# Variants of an antibody Fv against a YgiT-type zinc finger protein

The starting design was an antibody Fv that sat across strands, a loop and a helix of a YgiT-type zinc finger protein from Paenibacillaceae. All structures and outcomes described here were predicted by a model, and none was measured.

Target: MAVMKVRCARCGENVVLQVKQYIVNNAIAWSEAYSCVNCGNEVVSDDWGDQTPNEVRKAILEQEGEWELVILKHGENKSRFLRKLRDALSLTLQKVSDLCKKIPGTLIAGTFQEMLLLKIRLALPDEDISINRVK

Starting design: VH: QVQLVQSGAEVKKPGASVKVSCKAFGYGANEGVSHWVRQAPGQGLEWVGWITMDEGKTNYAQKFQGRVTMTRDTSISTAYMELSRLRSDDTAVYYCARPGKYYTGLEIWGQGTMVTVSS VL: DIQMTQSPSSVSASVGDRVTIACRASESIEDDLNWYQQRPGKAPQLLIYAADHLESGVPSRFSGSGSGTDFTLTINSLQPEDFATYYCQQDDKPPLTFGGGTKLEIK

Here is the predicted structure of the unmutated complex.
């Protein structure tokens, strides 16, 4: 969970917005919440899609760190792996092929929940794929 | 898509009042904090105050206290700033502005409304 | 009220130069400092919020730093479009005061 400073929609005073990502229905979702100590306003909202708002994503990366998806081997069927990767990342086949050249190694980095979703979608054996904190 | 559209330029005599409007597009009717900032010709930016669209709570810079009134009409997503007892040094461009969703800095600005006070 | 002192009031520089603009608050405002760019005849545009966070679409040659009372805006490798007036603003507590501005002119 990360925090951001915003203004209360009701009274205008500074409040601390709590934000987090999570996975629901095979997609990234995020929640936003604050309680205003000045006027008592309480706000909670959830939304989802393929793109977390840039500011929320930045706050999560800054405060929870960046995570890398490390793949040791792409499994028994390379063609199946490439299709899964193309579909999961919405990339061209050429860009997916270029990413595969990084295996064994770090495929991509991002938020923990982004890496977790990609790991779920790739469905490799647990010994062949891991999520590690970059720093 | 978010934008703020302000009413047109005004020419006033000293002692009169002016009311500037700021219509918001892409926001909910009760959503946001509407700020007002002015800039006299060749001068810097000066914060006038804010109004919350939800409850209409205001905060005015002390310099304008007693002369400025900010209101809003949630049915048309419009904020207003009225400045009374105008004098020549109130001649300025008046901007409305709003913070971004995830921070307090003023992300979205109206085009500005020139108010000229002359005899 | 919190006074915001901006320096220099103007600077003359060439394309490719590195420019630093300073802003000082009369009391601590933590990281509640914004930077705006204003081109002649246009409304201000937010560059940086929370002292060092770039607004979406702002080129990486812009950076902000500082906390408490002393803040800086840095432009690495000036471009022709960067010649404008720059304002800092505190938004810790009302009135949300601006600095006096720094006019950046082409040499």
């Amino acid at each position: 969970m990360a925090v951001m400073k915003v203004r209360c929609a009701r009274c205008g005073e500074n409040v601390v917005l709590q934000v987090k990502q999570y996975i629901v229905n095979n997609a990234i979702a995020w929640s936003e919440a604050y309680s205003c100590v000045n006027c008592g306003n309480e706000v909670v909202s959830d939304d989802w899609g393929d793109q977390t708002p840039n500011e929320v994503r930045k706050a999560i990366l800054e405060q929870e760190g960046e995570w890398e998806l490390v793949i040791l081997k792409h499994g028994e069927n390379k063609s199946r792996f490439l299709r899964k990767l193309r579909d999961a990342l919405s990339l061209t086949l050429q860009k997916v092929s270029d990413l595969c050249k990084k295996i064994p190694g770090t495929l991509i980095a991002g938020t923990f929940q982004e890496m977790l979703l990609l790991k779920i979608r790739l469905a490799l054996p647990d010994e062949d794929i891991s999520i590690n904190r970059v720093k | 898509q978010v934008q703020l559209v302000q009413s047109g330029a005004e020419v006033k005599k000293p002692g009169a009042s002016v009311k500037v409007s700021c219509k918001a597009f892409g926001y909910g009717a009760n959503e946001g904090v509407s700020h007002w900032v002015r800039q006299a010709p060749g001068q810097g930016l000066e914060w006038v105050g804010w109004i919350t669209m939800d409850e209409g709570k205001t905060n005015y810079a002390q310099k304008f206290q007693g002369r400025v009134t900010m209101t809003r009409d949630t049915s048309i997503s419009t904020a207003y700033m009225e400045l009374s007892r105008l004098r020549s040094d109130d001649t300025a461009v008046y901007y409305c502005a709003r913070p971004g969703k995830y921070y307090t800095g003023l992300e979205i600005w109206g085009q500005g409304t020139m108010v000229t006070v002359s005899s | 009220d919190i006074q915001m002192t901006q320096s220099p009031s103007s600077v003359s520089a060439s394309v490719g130069d590195r420019v630093t603009i300073a802003c000082r608050a009369s009391e601590s405002i933590e990281d509640d400092l914004n930077w705006y760019q204003q081109r002649p005849g246009k409304a201000p545009q937010l560059l940086i919020y929370a002292a060092d966070h770039l607004e979406s679409g702002v080129p990486s040659r812009f950076s902000g730093s500082g906390s408490g009372t002393d803040f800086t805006l840095t432009i690495n490798s000036l471009q022709p479009e960067d010649f404008a007036t720059y304002y800092c603003q505190q938004d810790d507590k009302p009135p949300l005061t601006f600095g006096g501005g720094t006019k950046l002119e082409i040499k």

Binder residues carry H: (heavy chain) or L: (light chain), and target residues have no prefix. Numbering is sequential along each chain.

CDR-H2 lay against Arg7 and the stretch from Arg10 to Gly12. CDR-H3 reached both the strands and the helical residues Glu55 and Val56. The light chain set acidic CDR-L1 residues around Lys5, hydrogen-bonded to Glu62 from CDR-L2, and met Arg7 and Asn14 with the CDR-L3 backbone. Each variant was built on and compared with the incumbent, the best design so far.

Variant 1. H:Y103V+H:T104D replaced a CDR-H3 tyrosine that rested on Glu55 and a threonine that lay against Val6 and Arg7. Once the pair was introduced, the predicted interaction weakened, and the starting design remained the incumbent. No reliable pose emerged. A carboxylate may be poorly suited to the nonpolar surface of Val6, but the edits were not tested separately.

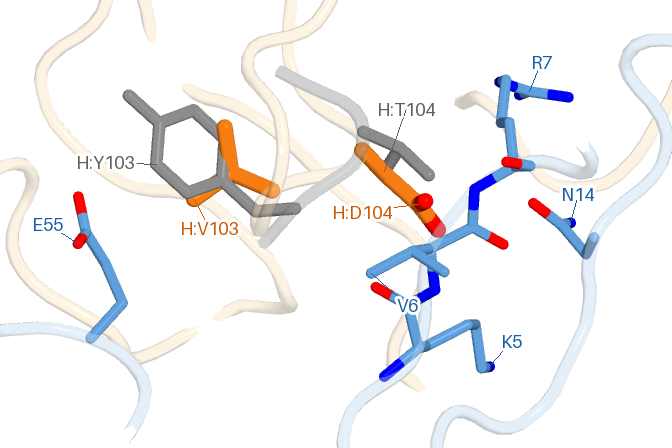
H:Y103V+H:T104D, with old side chains in gray, new ones in orange, and target residues Lys5, Val6, Arg7, Asn14 and Glu55 in blue. Here and below, any dashes link polar atoms that lie close in one sampled model; the text goes by what most predictions agree on, which may be fewer bonds.

Variant 2. H:S34V+H:E55S changed a CDR-H1 serine with no stable target contact and a CDR-H2 glutamate salt-bridged to Arg10. Per the run, the pair appeared to boost predicted binding, and it was carried forward. H:Ser55 still lay against Arg10 and now hydrogen-bonded to its backbone, while H:Val34 stayed out of contact. A short polar side chain may fit this loop better, although an indirect contribution from the valine cannot be excluded.

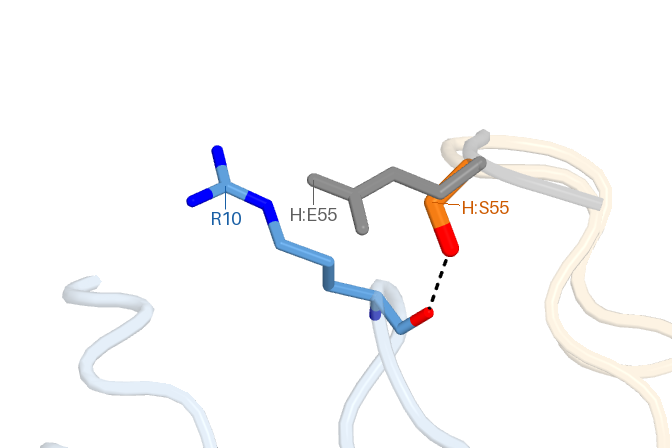
H:E55S with Arg10.

Variant 3. L:Y49L+L:H53F altered a framework tyrosine that grazed Glu55 and a CDR-L2 histidine that touched Lys58 and hydrogen-bonded to Glu62. Per the model, these edits probably impaired recognition of the target, and they were dropped. L:Leu49 made no lasting contact, and L:Phe53 lay against Glu55 and Lys58 without bonding to Glu62. Elsewhere, H:Tyr103 reached Met4, and H:Glu107 came near the like-charged Glu55. Losing a polar partner for this acidic helix may have contributed.

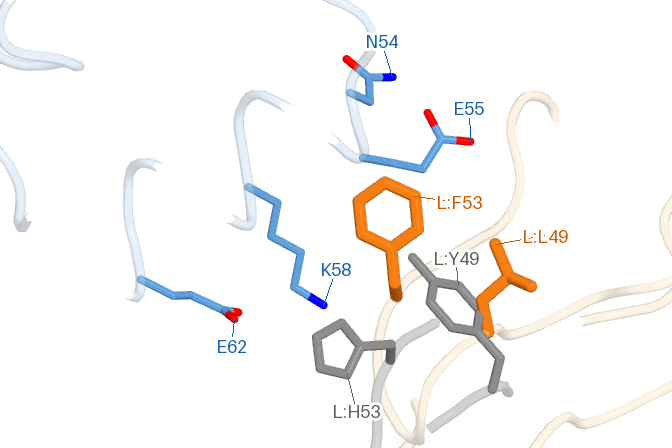
L:Y49L+L:H53F with Asn54, Glu55, Lys58 and Glu62.

Variant 4. H:T52Q+L:Y49A replaced the same framework tyrosine and a CDR-H2 threonine that sat against Arg10 and Cys11, hydrogen-bonded to the Arg10 backbone. With both in place, the modelled interaction weakened sharply, and the incumbent stood. The binder could not be placed with confidence. Glutamine may be too long for a position so close to the loop, though removing the tyrosine ring could also have unsettled the binder.

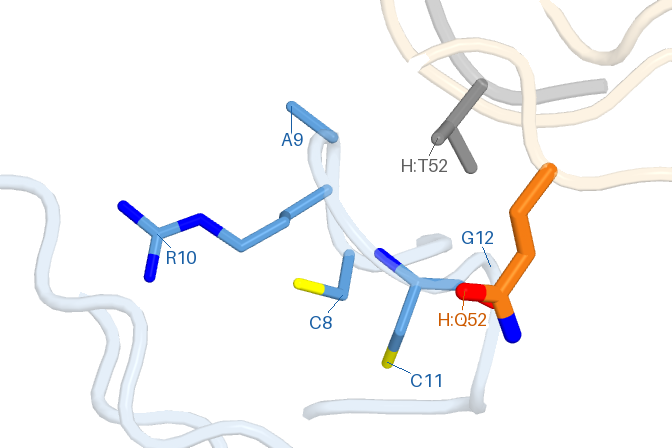
H:T52Q with the target segment from Cys8 to Gly12.

Variant 5. H:T52S+H:Y102G edited that threonine together with a CDR-H3 tyrosine that nestled among Met4, Leu17, Pro53, Glu55 and Val56 and hydrogen-bonded to Glu32. In the run, the pair appeared to compromise predicted binding severely and was discarded. The pose was uncertain. Glycine offers neither a ring for the nonpolar patch nor a hydroxyl for Glu32, making it the likelier cause, though it was not isolated.

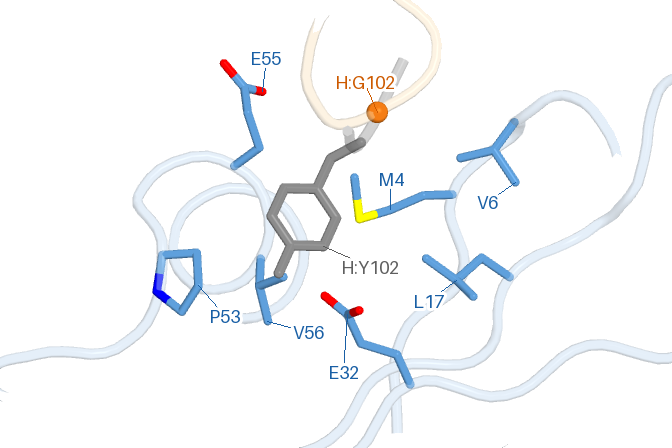
H:Y102G with Met4, Val6, Leu17, Glu32, Pro53, Glu55 and Val56.

Variant 6. H:N59R+L:P94A changed residues in CDR-H2 and CDR-L3, neither of which touched the target consistently. According to the model, the pair probably enhanced recognition, and this variant became the incumbent. H:Arg59 formed a salt bridge with Glu13, while L:Ala94 remained out of contact. H:Trp50 gained contact with Glu13 and a hydrogen bond to the Cys11 backbone, and H:Val33 met Arg7. Arginine's reach to a previously unengaged carboxylate is a plausible explanation, but the alanine may have shared in the effect.

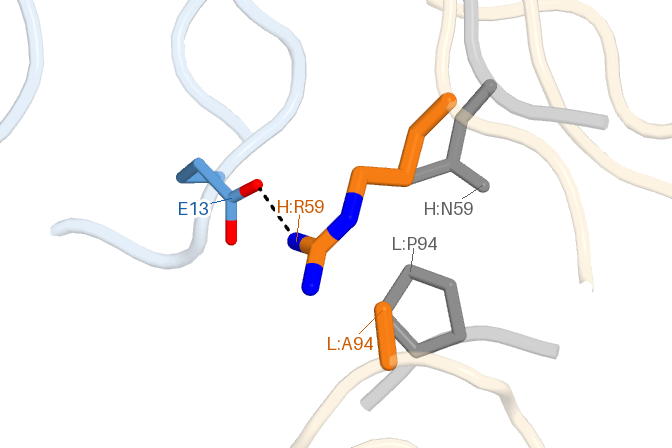
H:N59R+L:P94A with Glu13.

Variant 7. L:D92G removed the side chain of a CDR-L3 aspartate whose backbone hydrogen-bonded to Asn14. Once it was introduced, the predicted interaction persisted essentially unaltered, and the incumbent was retained. Glycine made the same bond, which suggests that the main chain was what mattered here.

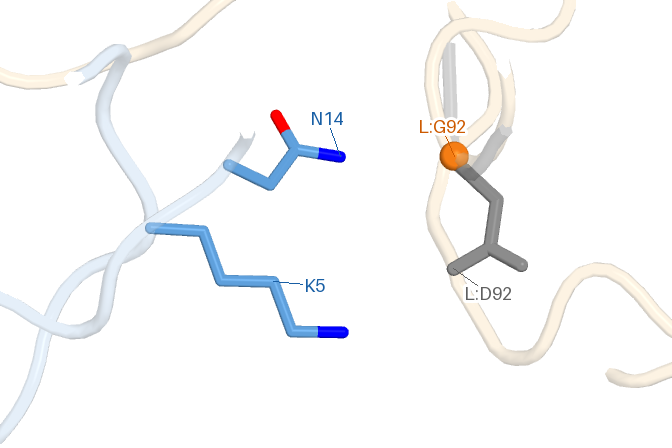
L:D92G with Lys5 and Asn14.

Variant 8. L:D31Q+L:D32Y replaced two CDR-L1 aspartates, the first brushing Lys5 and the second salt-bridged to it. Per the run, the pair appeared neutral for predicted binding and was not adopted. L:Gln31 had no stable contact, while L:Tyr32 lay against Lys5 and Asn14. Aromatic packing may have compensated for the lost charge pair.

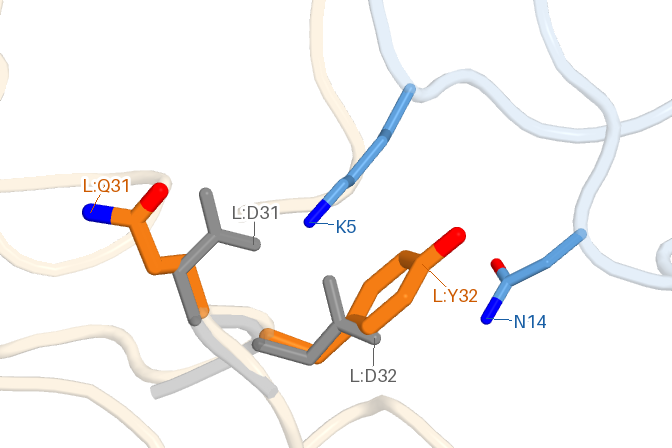
L:D31Q+L:D32Y with Lys5 and Asn14.

Variant 9. H:K57Y exchanged a CDR-H2 lysine that rested on Cys11. Per the model, it probably left recognition intact, and the lysine was kept. The tyrosine touched Arg10 as well as Cys11, but the added contact brought no evident advantage.

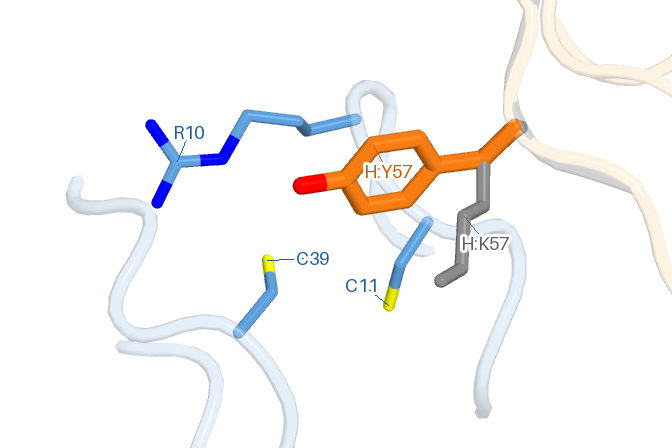
H:K57Y with Arg10, Cys11 and Cys39.

Variant 10. H:Y102T+L:E30K replaced the tyrosine lodged between the target's strands and helix, and a CDR-L1 glutamate paired with Lys5. After both were introduced, the computed interaction weakened greatly, and neither was kept. No dependable pose was obtained. Threonine is probably too short to fill the tyrosine's site, and lysine would bring a like charge toward Lys5, so either edit could have been responsible.

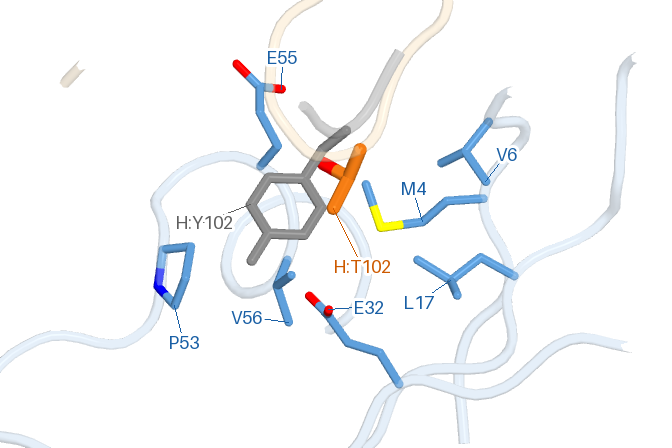
H:Y102T with Met4, Val6, Leu17, Glu32, Pro53, Glu55 and Val56.

Variant 11. H:D54E+L:H53K changed a CDR-H2 aspartate that skimmed Ala9 and Arg10, and the histidine that met Lys58 and Glu62. The run predicted an apparently neutral effect on binding, so the incumbent stood. H:Glu54 settled against Ala9, H:Ser55 gained packing against Arg10, and L:Lys53 formed a salt bridge with Glu62. The new contacts seem to have been worth about as much as the old.

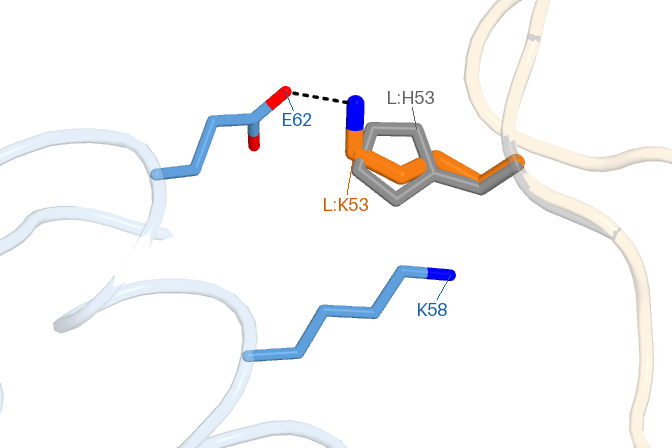
L:H53K with Lys58 and Glu62.

Variant 12. L:H53K alone replaced the histidine that touched Lys58 and hydrogen-bonded to Glu62. In the model, recognition probably remained about the same, and the histidine stayed. Lysine again paired with Glu62, suggesting that either a hydrogen bond or a salt bridge can satisfy this carboxylate. By comparison, H:D54E had probably added little to the preceding variant.

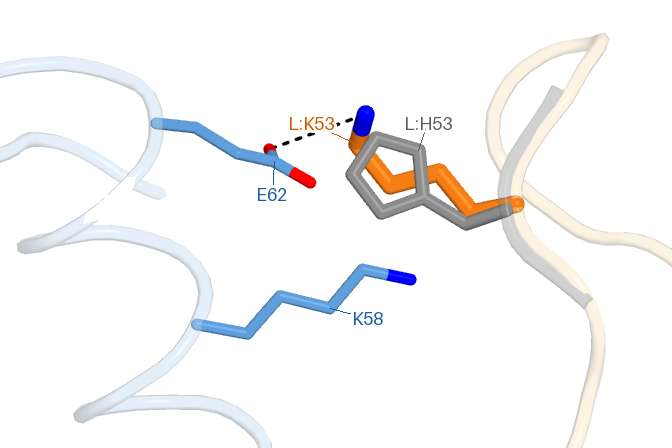
L:H53K as a single edit, with Lys58 and Glu62.

Variant 13. H:T104S removed a methyl group from the threonine lying against Val6 and Arg7. Once it was introduced, the predicted interaction weakened drastically, and the edit was rejected. The serine held no stable contact, H:Val33 lost Arg7, and L:His53 lost its bond to Glu62. The methyl group probably supplied close packing that also helped seat other parts of the interface.

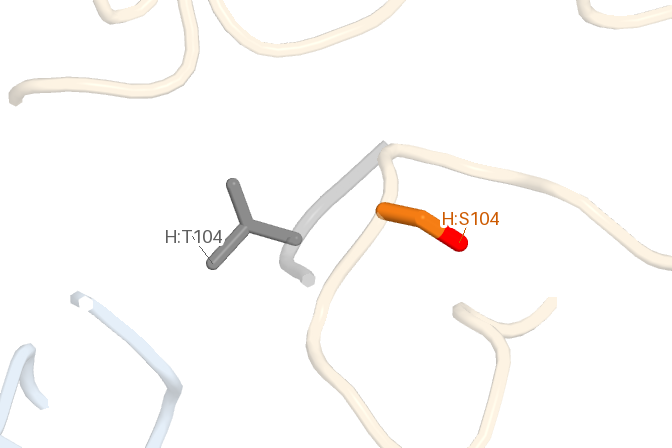
H:T104S, with the old binder laid onto the new pose.

Variant 14. H:T52S+H:T104P replaced the threonine at Arg10 and Cys11 and the threonine at Val6 and Arg7. Per the run, the pair appeared to compromise predicted binding heavily and was set aside. H:Ser52 bonded to the Ala9 and Arg10 backbones but no longer touched Cys11, and H:Pro104 retained only Arg7. H:Lys101 gained a salt bridge with Glu32, while H:Val33 lost Arg7. The new polar contacts apparently could not offset the lost packing, consistent with the sensitivity of H:Thr104 alone.

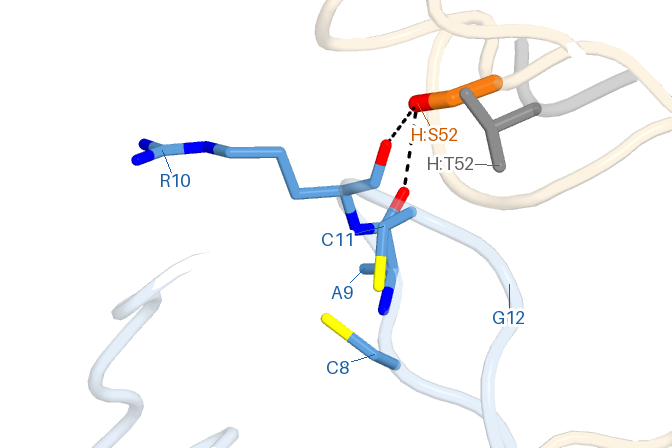
H:T52S with the target segment from Cys8 to Gly12.

Variant 15. H:Y103H changed a CDR-H3 tyrosine that, in the incumbent, only grazed Lys5, Val6 and Glu55. Per the model, it probably enhanced recognition of the target and was carried forward. The smaller histidine made only glancing contact with Lys5 and Val6, so the contacts do not explain the gain.

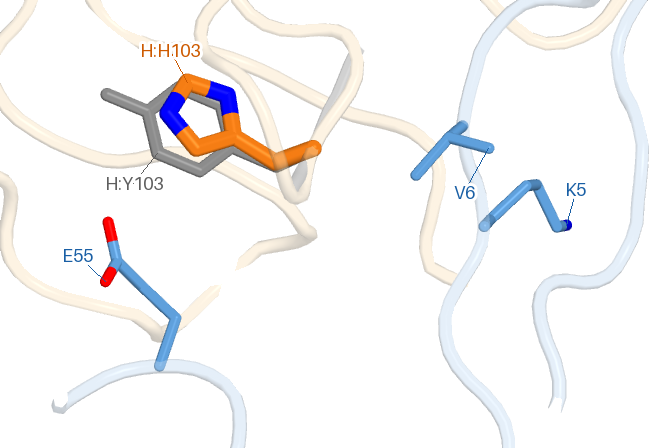
H:Y103H with Lys5, Val6 and Glu55.

Variant 16. H:V33W+H:K101L replaced a CDR-H1 valine resting on Arg7 and a CDR-H3 lysine lightly touching Val6 and Glu32. With both introduced, the modelled interaction weakened sharply, and the incumbent was retained. H:Trp33 spread over Arg7, Cys8, Ala9 and Gly12 and bonded to the Cys8 backbone, while H:Leu101 brushed Val6. However, H:Thr52 lost Ala9, and L:Asp91 lost its backbone bond to Arg7. The bulky ring may have displaced its neighbours, although the leucine could also have contributed.

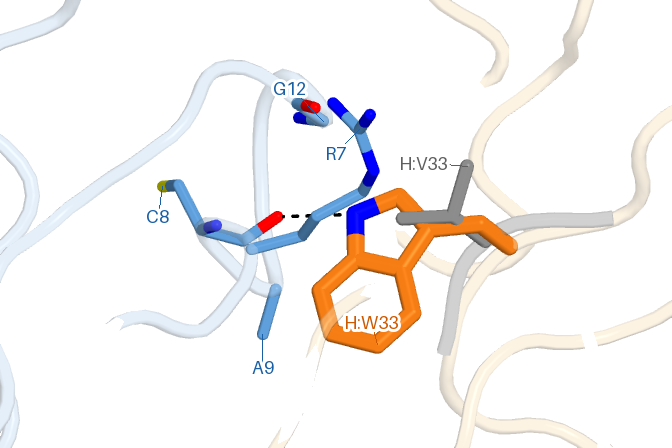
H:V33W with Arg7, Cys8, Ala9 and Gly12.

The best design overall was variant 15, which carried H:S34V+H:E55S+H:N59R+H:Y103H+L:P94A. It was predicted to bind far better than the starting design, with a confidently modelled interface.

Final design: VH: QVQLVQSGAEVKKPGASVKVSCKAFGYGANEGVVHWVRQAPGQGLEWVGWITMDSGKTRYAQKFQGRVTMTRDTSISTAYMELSRLRSDDTAVYYCARPGKYHTGLEIWGQGTMVTVSS VL: DIQMTQSPSSVSASVGDRVTIACRASESIEDDLNWYQQRPGKAPQLLIYAADHLESGVPSRFSGSGSGTDFTLTINSLQPEDFATYYCQQDDKAPLTFGGGTKLEIK

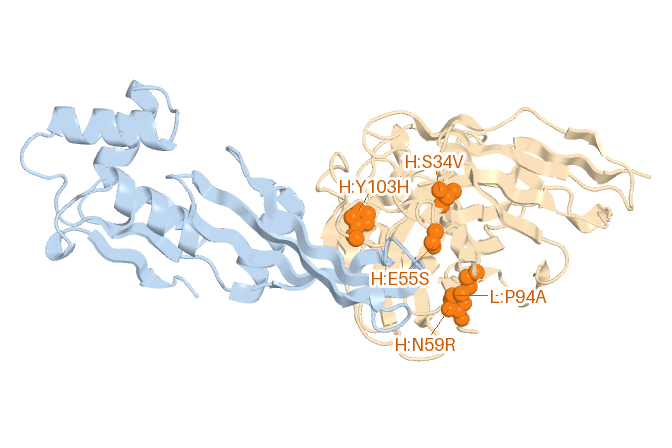
The final complex, with the target in pale blue, the binder in pale orange and side chains that differ from the start as orange spheres.

Against this target, the predictions favored a closely fitted CDR-H3. The clearest case was H:Thr104 against Val6 and Arg7, where even serine was costly. Paired edits also supported a large aromatic side chain at H:Tyr102, spanning the nonpolar patch and bonding to Glu32. Between them, H:His103 was preferred to tyrosine.

In CDR-H2, the favored arrangement placed small hydroxyl-bearing residues, H:Thr52 and H:Ser55, at the Arg10 backbone, with H:Trp50 packed alongside and the long, basic H:Arg59 reaching Glu13. None of these was tested alone. The light chain was more tolerant, accepting glycine at L:Asp92, tyrosine at L:Asp32 and lysine at L:His53.

The predictions argued against shrinking H:Tyr102 or replacing H:Thr104 and, less certainly, against adding bulk at H:Val33 or H:Thr52, placing positive charge near Lys5, or leaving Glu62 without a polar partner. New contacts were no guarantee of better predicted binding, particularly when those around Val6 and Arg7 were lost.